# Reading a minibinder interface on a reverse transcriptase-like protein

The target, a reverse transcriptase-like protein from an Actinomycetes bacterium: MEVDLCRLLRQAPARPDRQPVVVVVRLFTDGGARGNPGPAAYAYVLEREDGEVLASEGRAIGVATNNVAEYSGLVEGLRKAIELGLTHVELVSDSELMVKQMRGEYRVKNEGLKELFLEASRLARTVGTVEYRHVRREQNKLADQLVNDALDAAE

The starting binder, 87 residues long: QPPPVTNDEEEAALELILRFLEEFPDLSEAELRARGEARLEALARRLAEASGEGLSEEERQRRYERLKEDFYGWLQDDIENYEPVPQ

Predicted complex (target, then binder):
């Protein structure tokens, strides 16, 4: 379900004596494979701080590894954020490896995954400000459910 | 048809894998695989026993084999993708 950016901007309060309003949106992402490699899917959920879902998607991507699926969710989520005109996004993921790679705390070794990492990095620069936060799966339930739904449908 | 690995089981395995890779930055991929598999085998055994209330011994063994197979795949994936930043 996608949300019109114009509606989001119209809902933002005016603050006459303050800095321009920066809309902070959370981008929840997930990816998984059944087998590794195996049938895989990604998901993202773009959500305002008040919990309104602006956009979400779960999509099967064929046979891939778990790490490719995780990065696919990040890439597609950032593309949607750009489409919606968002300029400040907090990425929330239960992939500690990906979060630390995007933060520069780990390097990316595999050439195929490096291509996705570079694309995610380019997209993040296009957004403007992207912060990366690792959470446990309990805090990423909607994205997790969308991945599972996409995998179930593809069977 | 054996049930899929649960989210909690997957999370435990991926956490173990990442902590293990961080602990041994200088091992070869073959050494990482051998040692990582041993740790994941122990984890799979504990998880299969913990989920075994009401399960037969055959069911626990099938659970253990399924967990081990998935854990080894995730280990290999992360071995191929993880590289530390020098301290």
């Amino acid at each position: 379900m996608e949300v019109d950016l114009c509606r989001l901007l119209r809902q933002a309060p005016a603050r006459p004596d303050r800095q321009p309003v920066v809309v902070v949106v959370r981008l929840f992402t997930d990816g998984g494979a059944r087998g590794n490699p195996g049938p895989a899917a990604y998901a993202y959920v773009l959500e305002r701080e008040d919990g309104e879902v602006l956009a979400s998607e779960g999509r099967a991507i064929g046979v891939a590894t778990n790490n490719v699926a995780e990065y696919s969710g990040l890439v597609e989520g950032l593309r949607k954020a750009i489409e919606l005109g968002l300029t400040h996004v907090e990425l929330v993921s239960d992939s500690e490896l990906m979060v630390k790679q995007m933060r520069g705390e780990y390097r990316v070794k595999n050439e195929g995954l490096k291509e996705l990492f570079l694309e995610a990095s380019r997209l993040a620069r296009t957004v403007g400000t992207v912060e990366y936060r690792h959470v446990r799966r309990e805090q990423n339930k909607l994205a997790d459910q969308l991945v599972n739904d996409a995998l179930d449908a593809a069977e | 048809q054996p049930p899929p690995v649960t989210n909690d089981e997957e999370e435990a395995a991926l956490e173990l894998i990442l902590r293990f890779l961080e602990e041994f930055p200088d091992l070869s991929e073959a050494e990482l695989r051998a040692r990582g598999e041993a740790r994941l085998e122990a984890l799979a055994r504990r998880l299969a026993e913990a989920s075994g209330e009401g399960l037969s011994e055959e069911e626990r063994q099938r659970r253990y084999e399924r967990l081990k197979e998935d854990f080894y795949g995730w280990l290999q994936d992360d071995i191929e993708n993880y590289e530390p930043v020098p301290q």

The site combines a polar patch (N36, T65, N66, N67), a surface formed by E96, L97, K100 and Y106, a loop running from E105 to N110, and the arginines R136 and R137. The binder meets it mainly with helix 1, helix 3 and its C-terminal tail.

Every binding verdict comes from a computed assessment of a predicted structure, and nothing is measured. Each candidate is built from, and compared with, the incumbent, the best design so far.

## The helices facing N67, K100 and K109

The first candidate changes E to Q at position 29 and D to P at position 77, and predicted binding declines sharply. Binder E29 forms a salt bridge with target K109, while D77 hydrogen-bonds to target N36 and N67. The candidate has no reliable docked arrangement. Removing a charge could hurt, as could putting proline in a helix, and the two cannot be separated here.

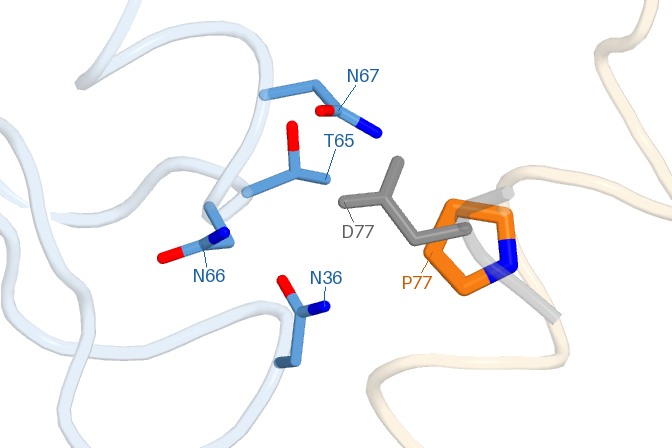
D to P at position 77, laid onto the earlier design's pose near N36, T65, N66 and N67, with the old side chain gray, the new one orange and target residues blue. The close-ups each come from a single predicted structure, whose polar contacts are dashed; some don't hold up in repeat predictions, and the text doesn't count them.

If E is changed to N at position 22, modelled binding is severely compromised. Binder E22 pairs with target K100, and both hydrogen-bonds to and rests against target Y106. The shorter, neutral asparagine only grazes Y106. Nearby, binder L18 loses target L97 and binder R19 loses its salt bridge to E96, suggesting that E22 helps seat this stretch of helix.

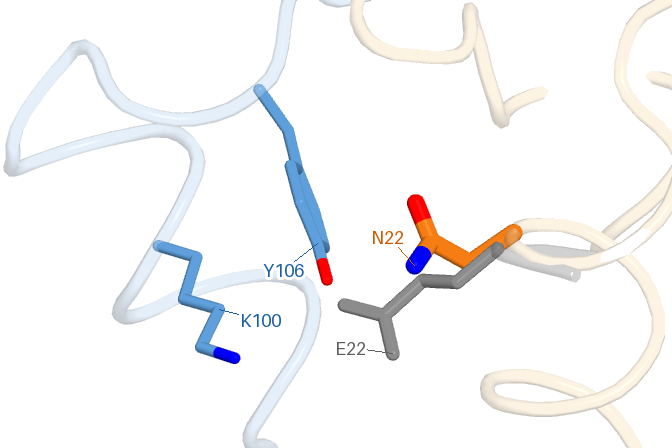
E to N at position 22, beside target K100 and Y106.

For N to D at position 81, the predicted verdict is favorable. Like the asparagine, binder D81 has a backbone hydrogen bond with target K109 and lies against L113. It adds hydrogen bonds to target N67 and Q101, the latter involving backbone, although binder D77 stops packing on N36. A carboxylate is a good acceptor for an amide such as N67, which may explain the gain. This candidate becomes the incumbent.

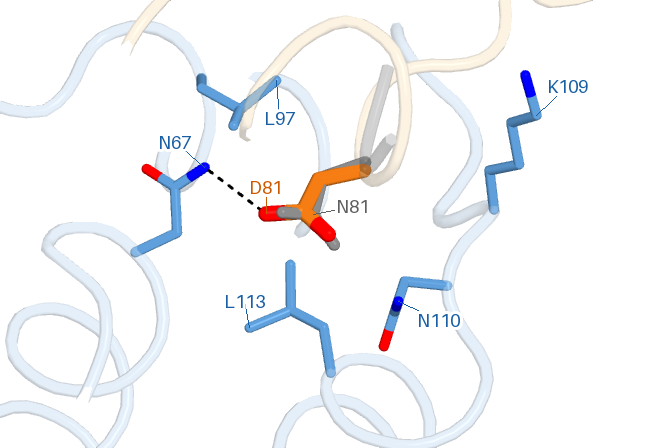
N to D at position 81, among target N67, L97, K109, N110 and L113.

With N to G at position 7 and D to E at position 77, computed affinity is higher. Glycine gives up binder N7's hydrogen bond to target D144 and keeps only a slight touch on R137. In the incumbent, binder D77 just packs on target T65. The longer E77 hydrogen-bonds to N36, T65 and N67, and to the backbone of N66 and N67. Its extra reach is a plausible cause, though neither substitution is tested alone. Both carry forward with D81 in the new incumbent.

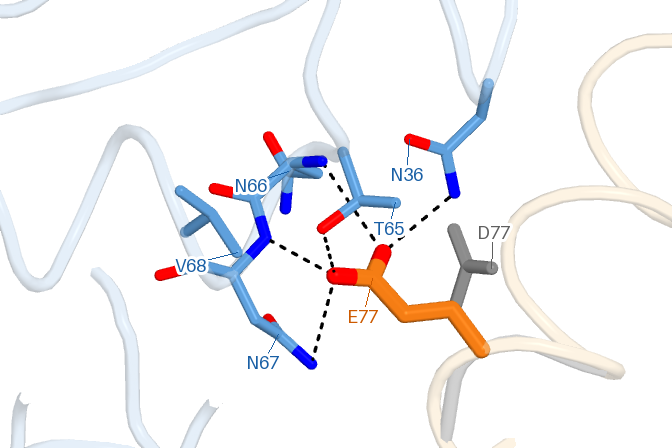
D to E at position 77, with target N36, T65, N66, N67 and V68.

## The tail along Y106 and R107

The binder is changed from P to V at position 84, and a large predicted impairment follows. The proline only brushes target R107, and valine makes no lasting contact, so the contacts do not explain the loss. Proline's rigidity may help shape the tail.

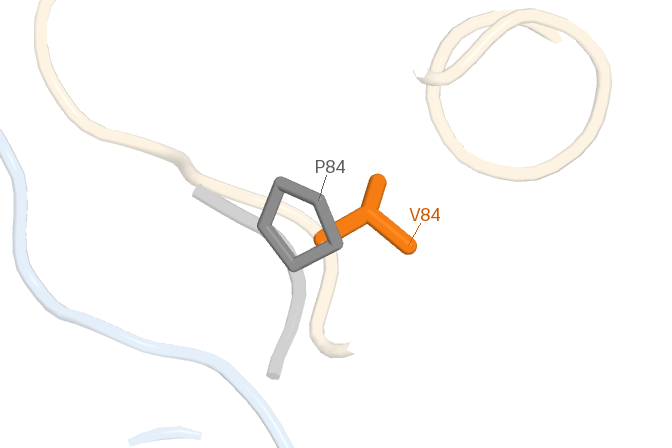
P to V at position 84, with no target residue close enough to draw.

Introducing Y to M at position 82 is expected to impair binding. Both side chains lie against target L97 and Y106, while farther away binder E11 loses its packing on R137. A flat ring may fit this surface better than a flexible chain, but the local contacts do not show it.

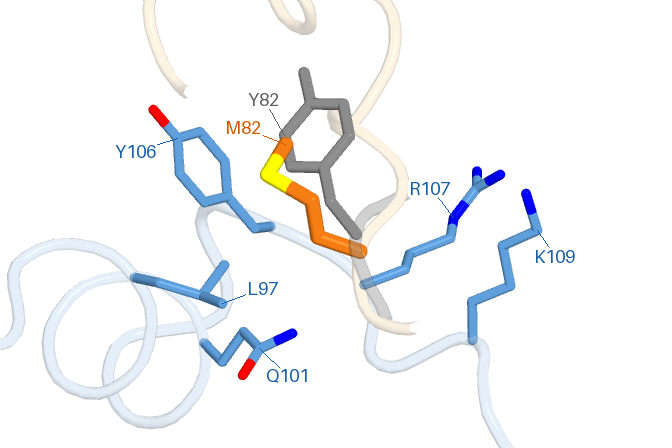
Y to M at position 82, near target L97, Y106 and R107.

## Helices 1 and 3 across the site

The next candidate changes E to Q at position 77 and E to F at position 83, giving a steep decline in predicted binding. Binder Q77 still packs on target T65 but has none of the glutamate's hydrogen bonds. F83 keeps the backbone hydrogen bond and packing with target R107, and adds packing on K109. Since glutamine matches glutamate in length, the lost bonds suggest that the carboxylate matters, although F83 may share the blame.

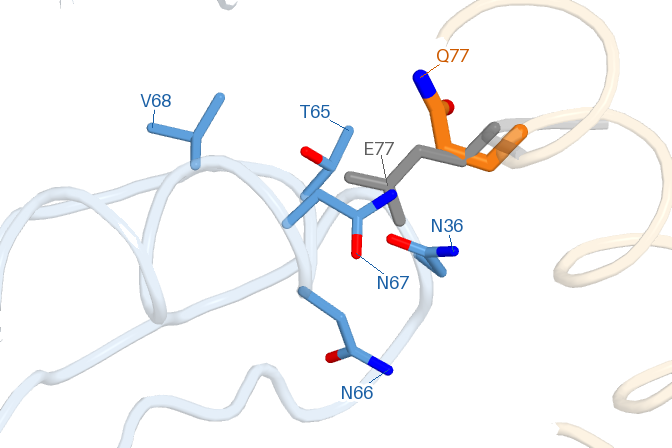
E to Q at position 77, facing target N36, T65, N66 and N67.

If L becomes K at position 18, binding is predicted to suffer badly. Binder L18 nestles against target E96, L97 and Y106. Lysine gains a salt bridge to E96, but leaves L97 and Y106 and brings positive charge near target K100. Binder R19 also loses its own bridge to E96. The new ion pair seems a poor trade for hydrophobic packing.

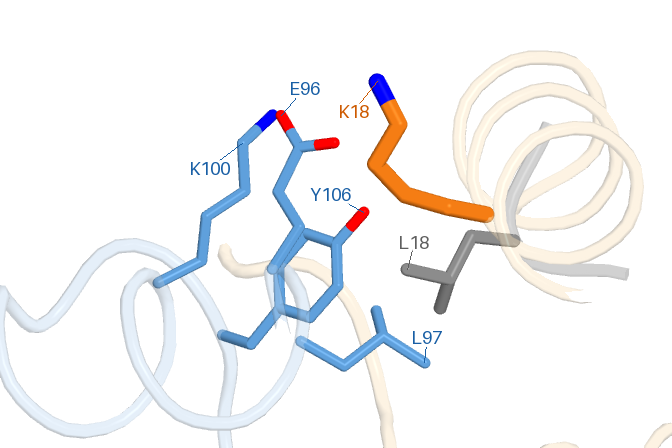
L to K at position 18, with target E96, L97, K100 and Y106.

For E to F at position 80, the computed verdict is strongly unfavorable. Binder E80 meets target N110 through a backbone-to-backbone hydrogen bond, which phenylalanine could in principle keep. Yet the candidate cannot be placed on the target with confidence, and the contacts leave the cause open.

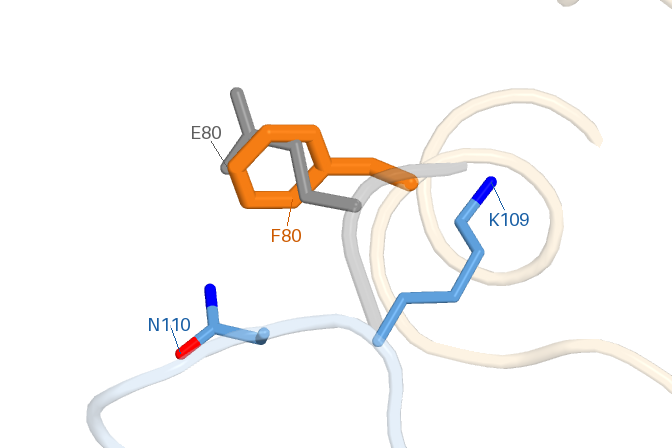
E to F at position 80, beside target K109 and N110.

With E to D at position 22 and I to V at position 79, predicted affinity is much lower. Binder V79 preserves the backbone hydrogen bond to target K109. D22 keeps both its charge and its contacts with target Y106, but the salt bridge to K100 disappears, as does binder R19's hydrogen bond to Y106. Aspartate may be too short, though a contribution from V79 cannot be excluded.

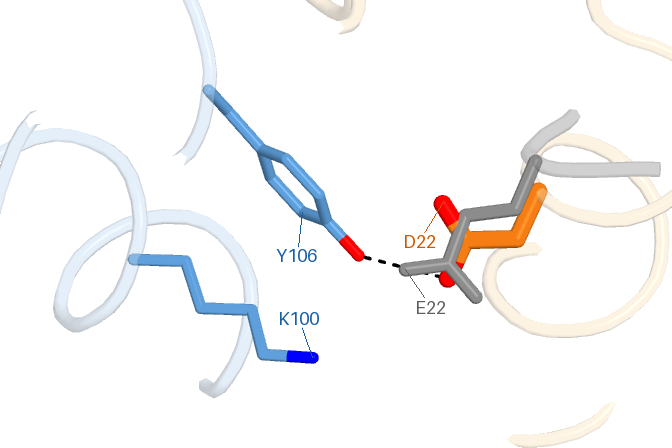
E to D at position 22, beside target K100 and Y106.

Changing E to V at position 77 brings a large modelled impairment. Valine touches target N36 and T65, but its side chain cannot hydrogen-bond, and the glutamate's network vanishes. Binder G73 also loses its bond to N36, and R19 its bond to Y106. This single substitution supports the view that the polar patch needs hydrogen-bond acceptors.

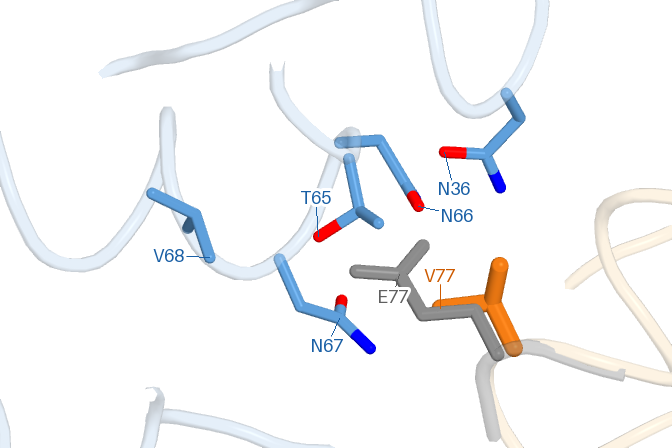
E to V at position 77, facing target N36, T65, N66 and N67.

If E to L at position 15 and R to I at position 19 are introduced, predicted binding is greatly impaired. Position 15 trades a marginal contact with target R136 for one with E96. Binder R19, despite lying near positive K100, bridges to target E96 and hydrogen-bonds to Y106, whereas isoleucine holds no steady contact. Those lost bonds are the likelier cause, but the pair is not separated.

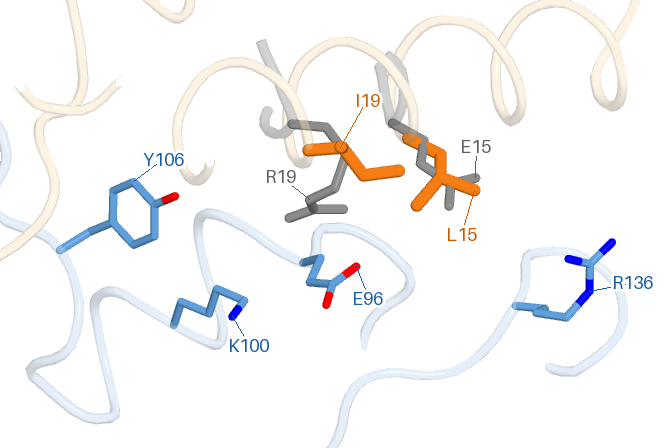
R to I at position 19 and E to L at position 15, with target E96, K100, Y106 and R136.

## The surface around L97 and Y106

Another candidate changes Y to F at position 82 and E to H at position 83, and predicted binding declines. Binder F82 still lies on target L97 and Y106. H83 retains the contacts with target R107 and adds packing on K109. The contacts offer no clear explanation, though losing a hydroxyl, or a negative charge beside this basic loop, could matter.

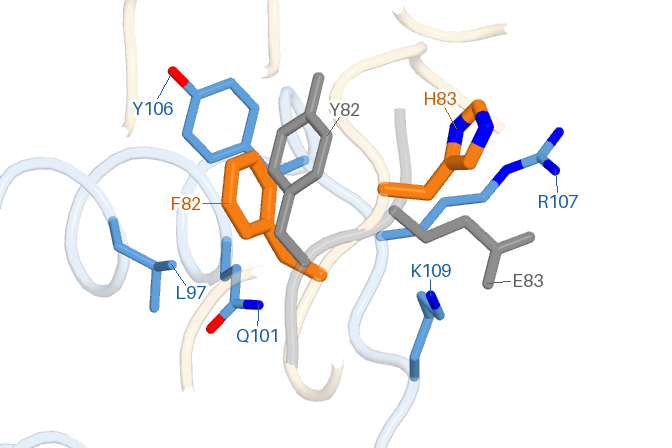
Y to F at position 82 and E to H at position 83, near target L97, Y106, R107 and K109.

If D becomes F at position 78 and Y becomes H at position 82, binding is expected to be seriously compromised. Binder F78 replaces a hydrogen bond to target N67 with packing on N67 and L97, while H82 keeps the tyrosine's packing partners. The hydrogen bonds from binder R19 to Y106 and G73 to N36 also go. A bulky ring at 78 may disturb the fit, though H82 could contribute.

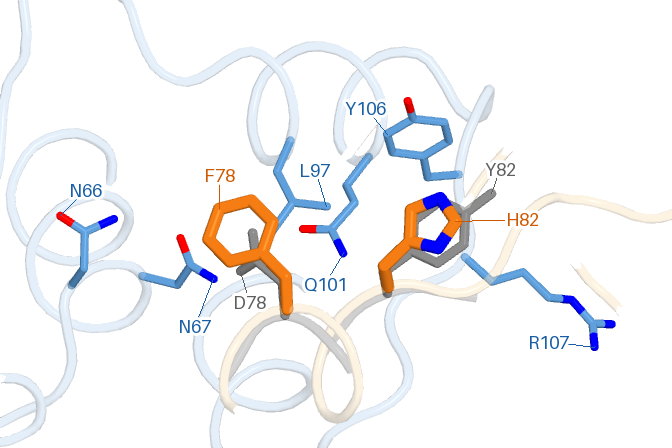
Y to H at position 82 and D to F at position 78, near target N67, L97 and Y106.

For P to I at position 84 with V to A at position 85, the predicted verdict is heavily unfavorable. Binder I84 only skims target E105, Y106 and R107. A85 gains a backbone hydrogen bond with E105 and contact with R107, but gives up valine's packing on E105 and Y106. Binder R19 loses its bond to Y106 too. This again fits a shaping role for proline, although the smaller side chain at 85 may also be costly.

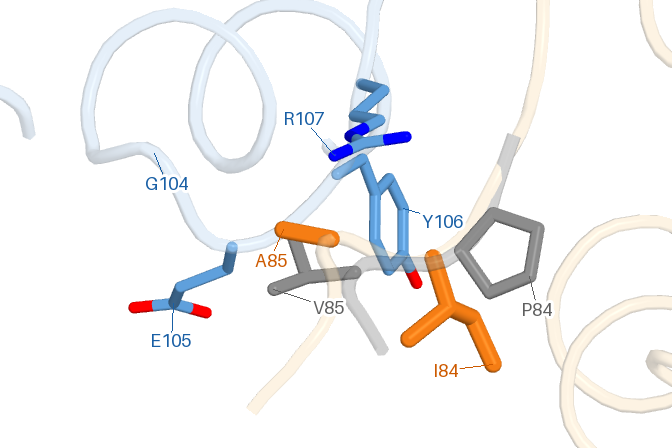
V to A at position 85 and P to I at position 84, along target G104, E105, Y106 and R107.

With E to L at position 22, computed affinity is far lower, and no dependable bound pose emerges. Leucine can supply neither the salt bridge to target K100 nor the hydrogen bond to Y106. Together with the asparagine and aspartate results, this suggests a need for both length and negative charge.

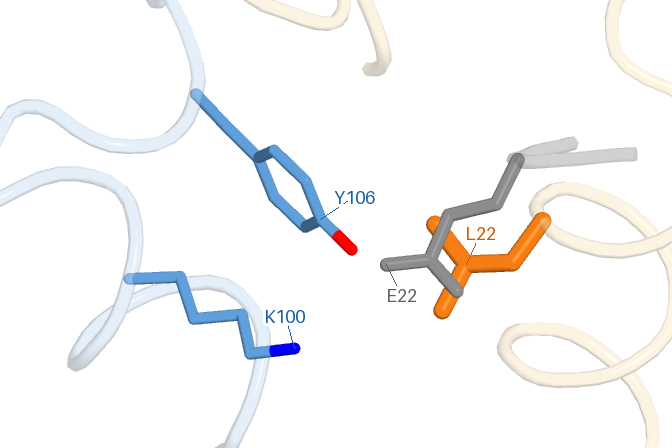
E to L at position 22, beside target K100 and Y106.

## The interface as a whole

The best design carries N to G at position 7, D to E at position 77 and N to D at position 81. It is predicted to bind far better than the start, with a confidently modelled interface.

Its sequence: QPPPVTGDEEEAALELILRFLEEFPDLSEAELRARGEARLEALARRLAEASGEGLSEEERQRRYERLKEDFYGWLQEDIEDYEPVPQ

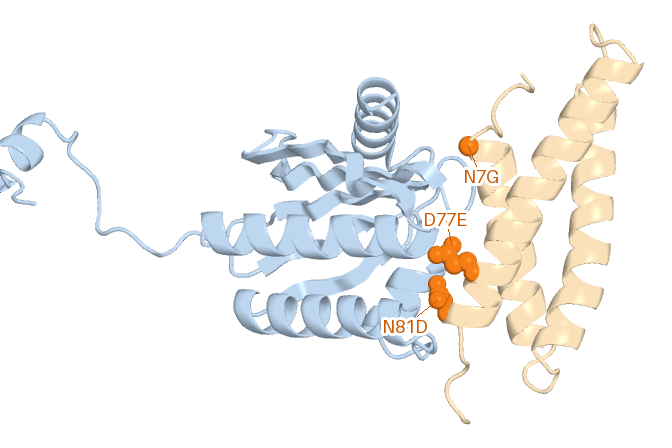
The final complex, with the target pale blue, the binder pale orange and side chains that differ from the start as orange spheres.

The predictions favor carboxylates facing the target's polar patch: glutamate at binder position 77 and aspartate at 81, with D78 also bonding to N67. Around target Y106, they favor leucine at 18, glutamate at 22 to reach K100, tyrosine at 82 and, less certainly, arginine at 19 to pair with E96. Binder residues 79, 80, 81 and 83 hold the target's R107 to N110 stretch through backbone hydrogen bonds, with glutamate preferred to phenylalanine at 80 and proline favored at 84. At the edges, binder E11 and E29 pair with target R136 and K109.

The same predictions argue against shortening or neutralizing E22 and E77, putting lysine at the hydrophobic contact of position 18, replacing P84 with a branched side chain, or trading polar residues in helix 3 for hydrophobic ones.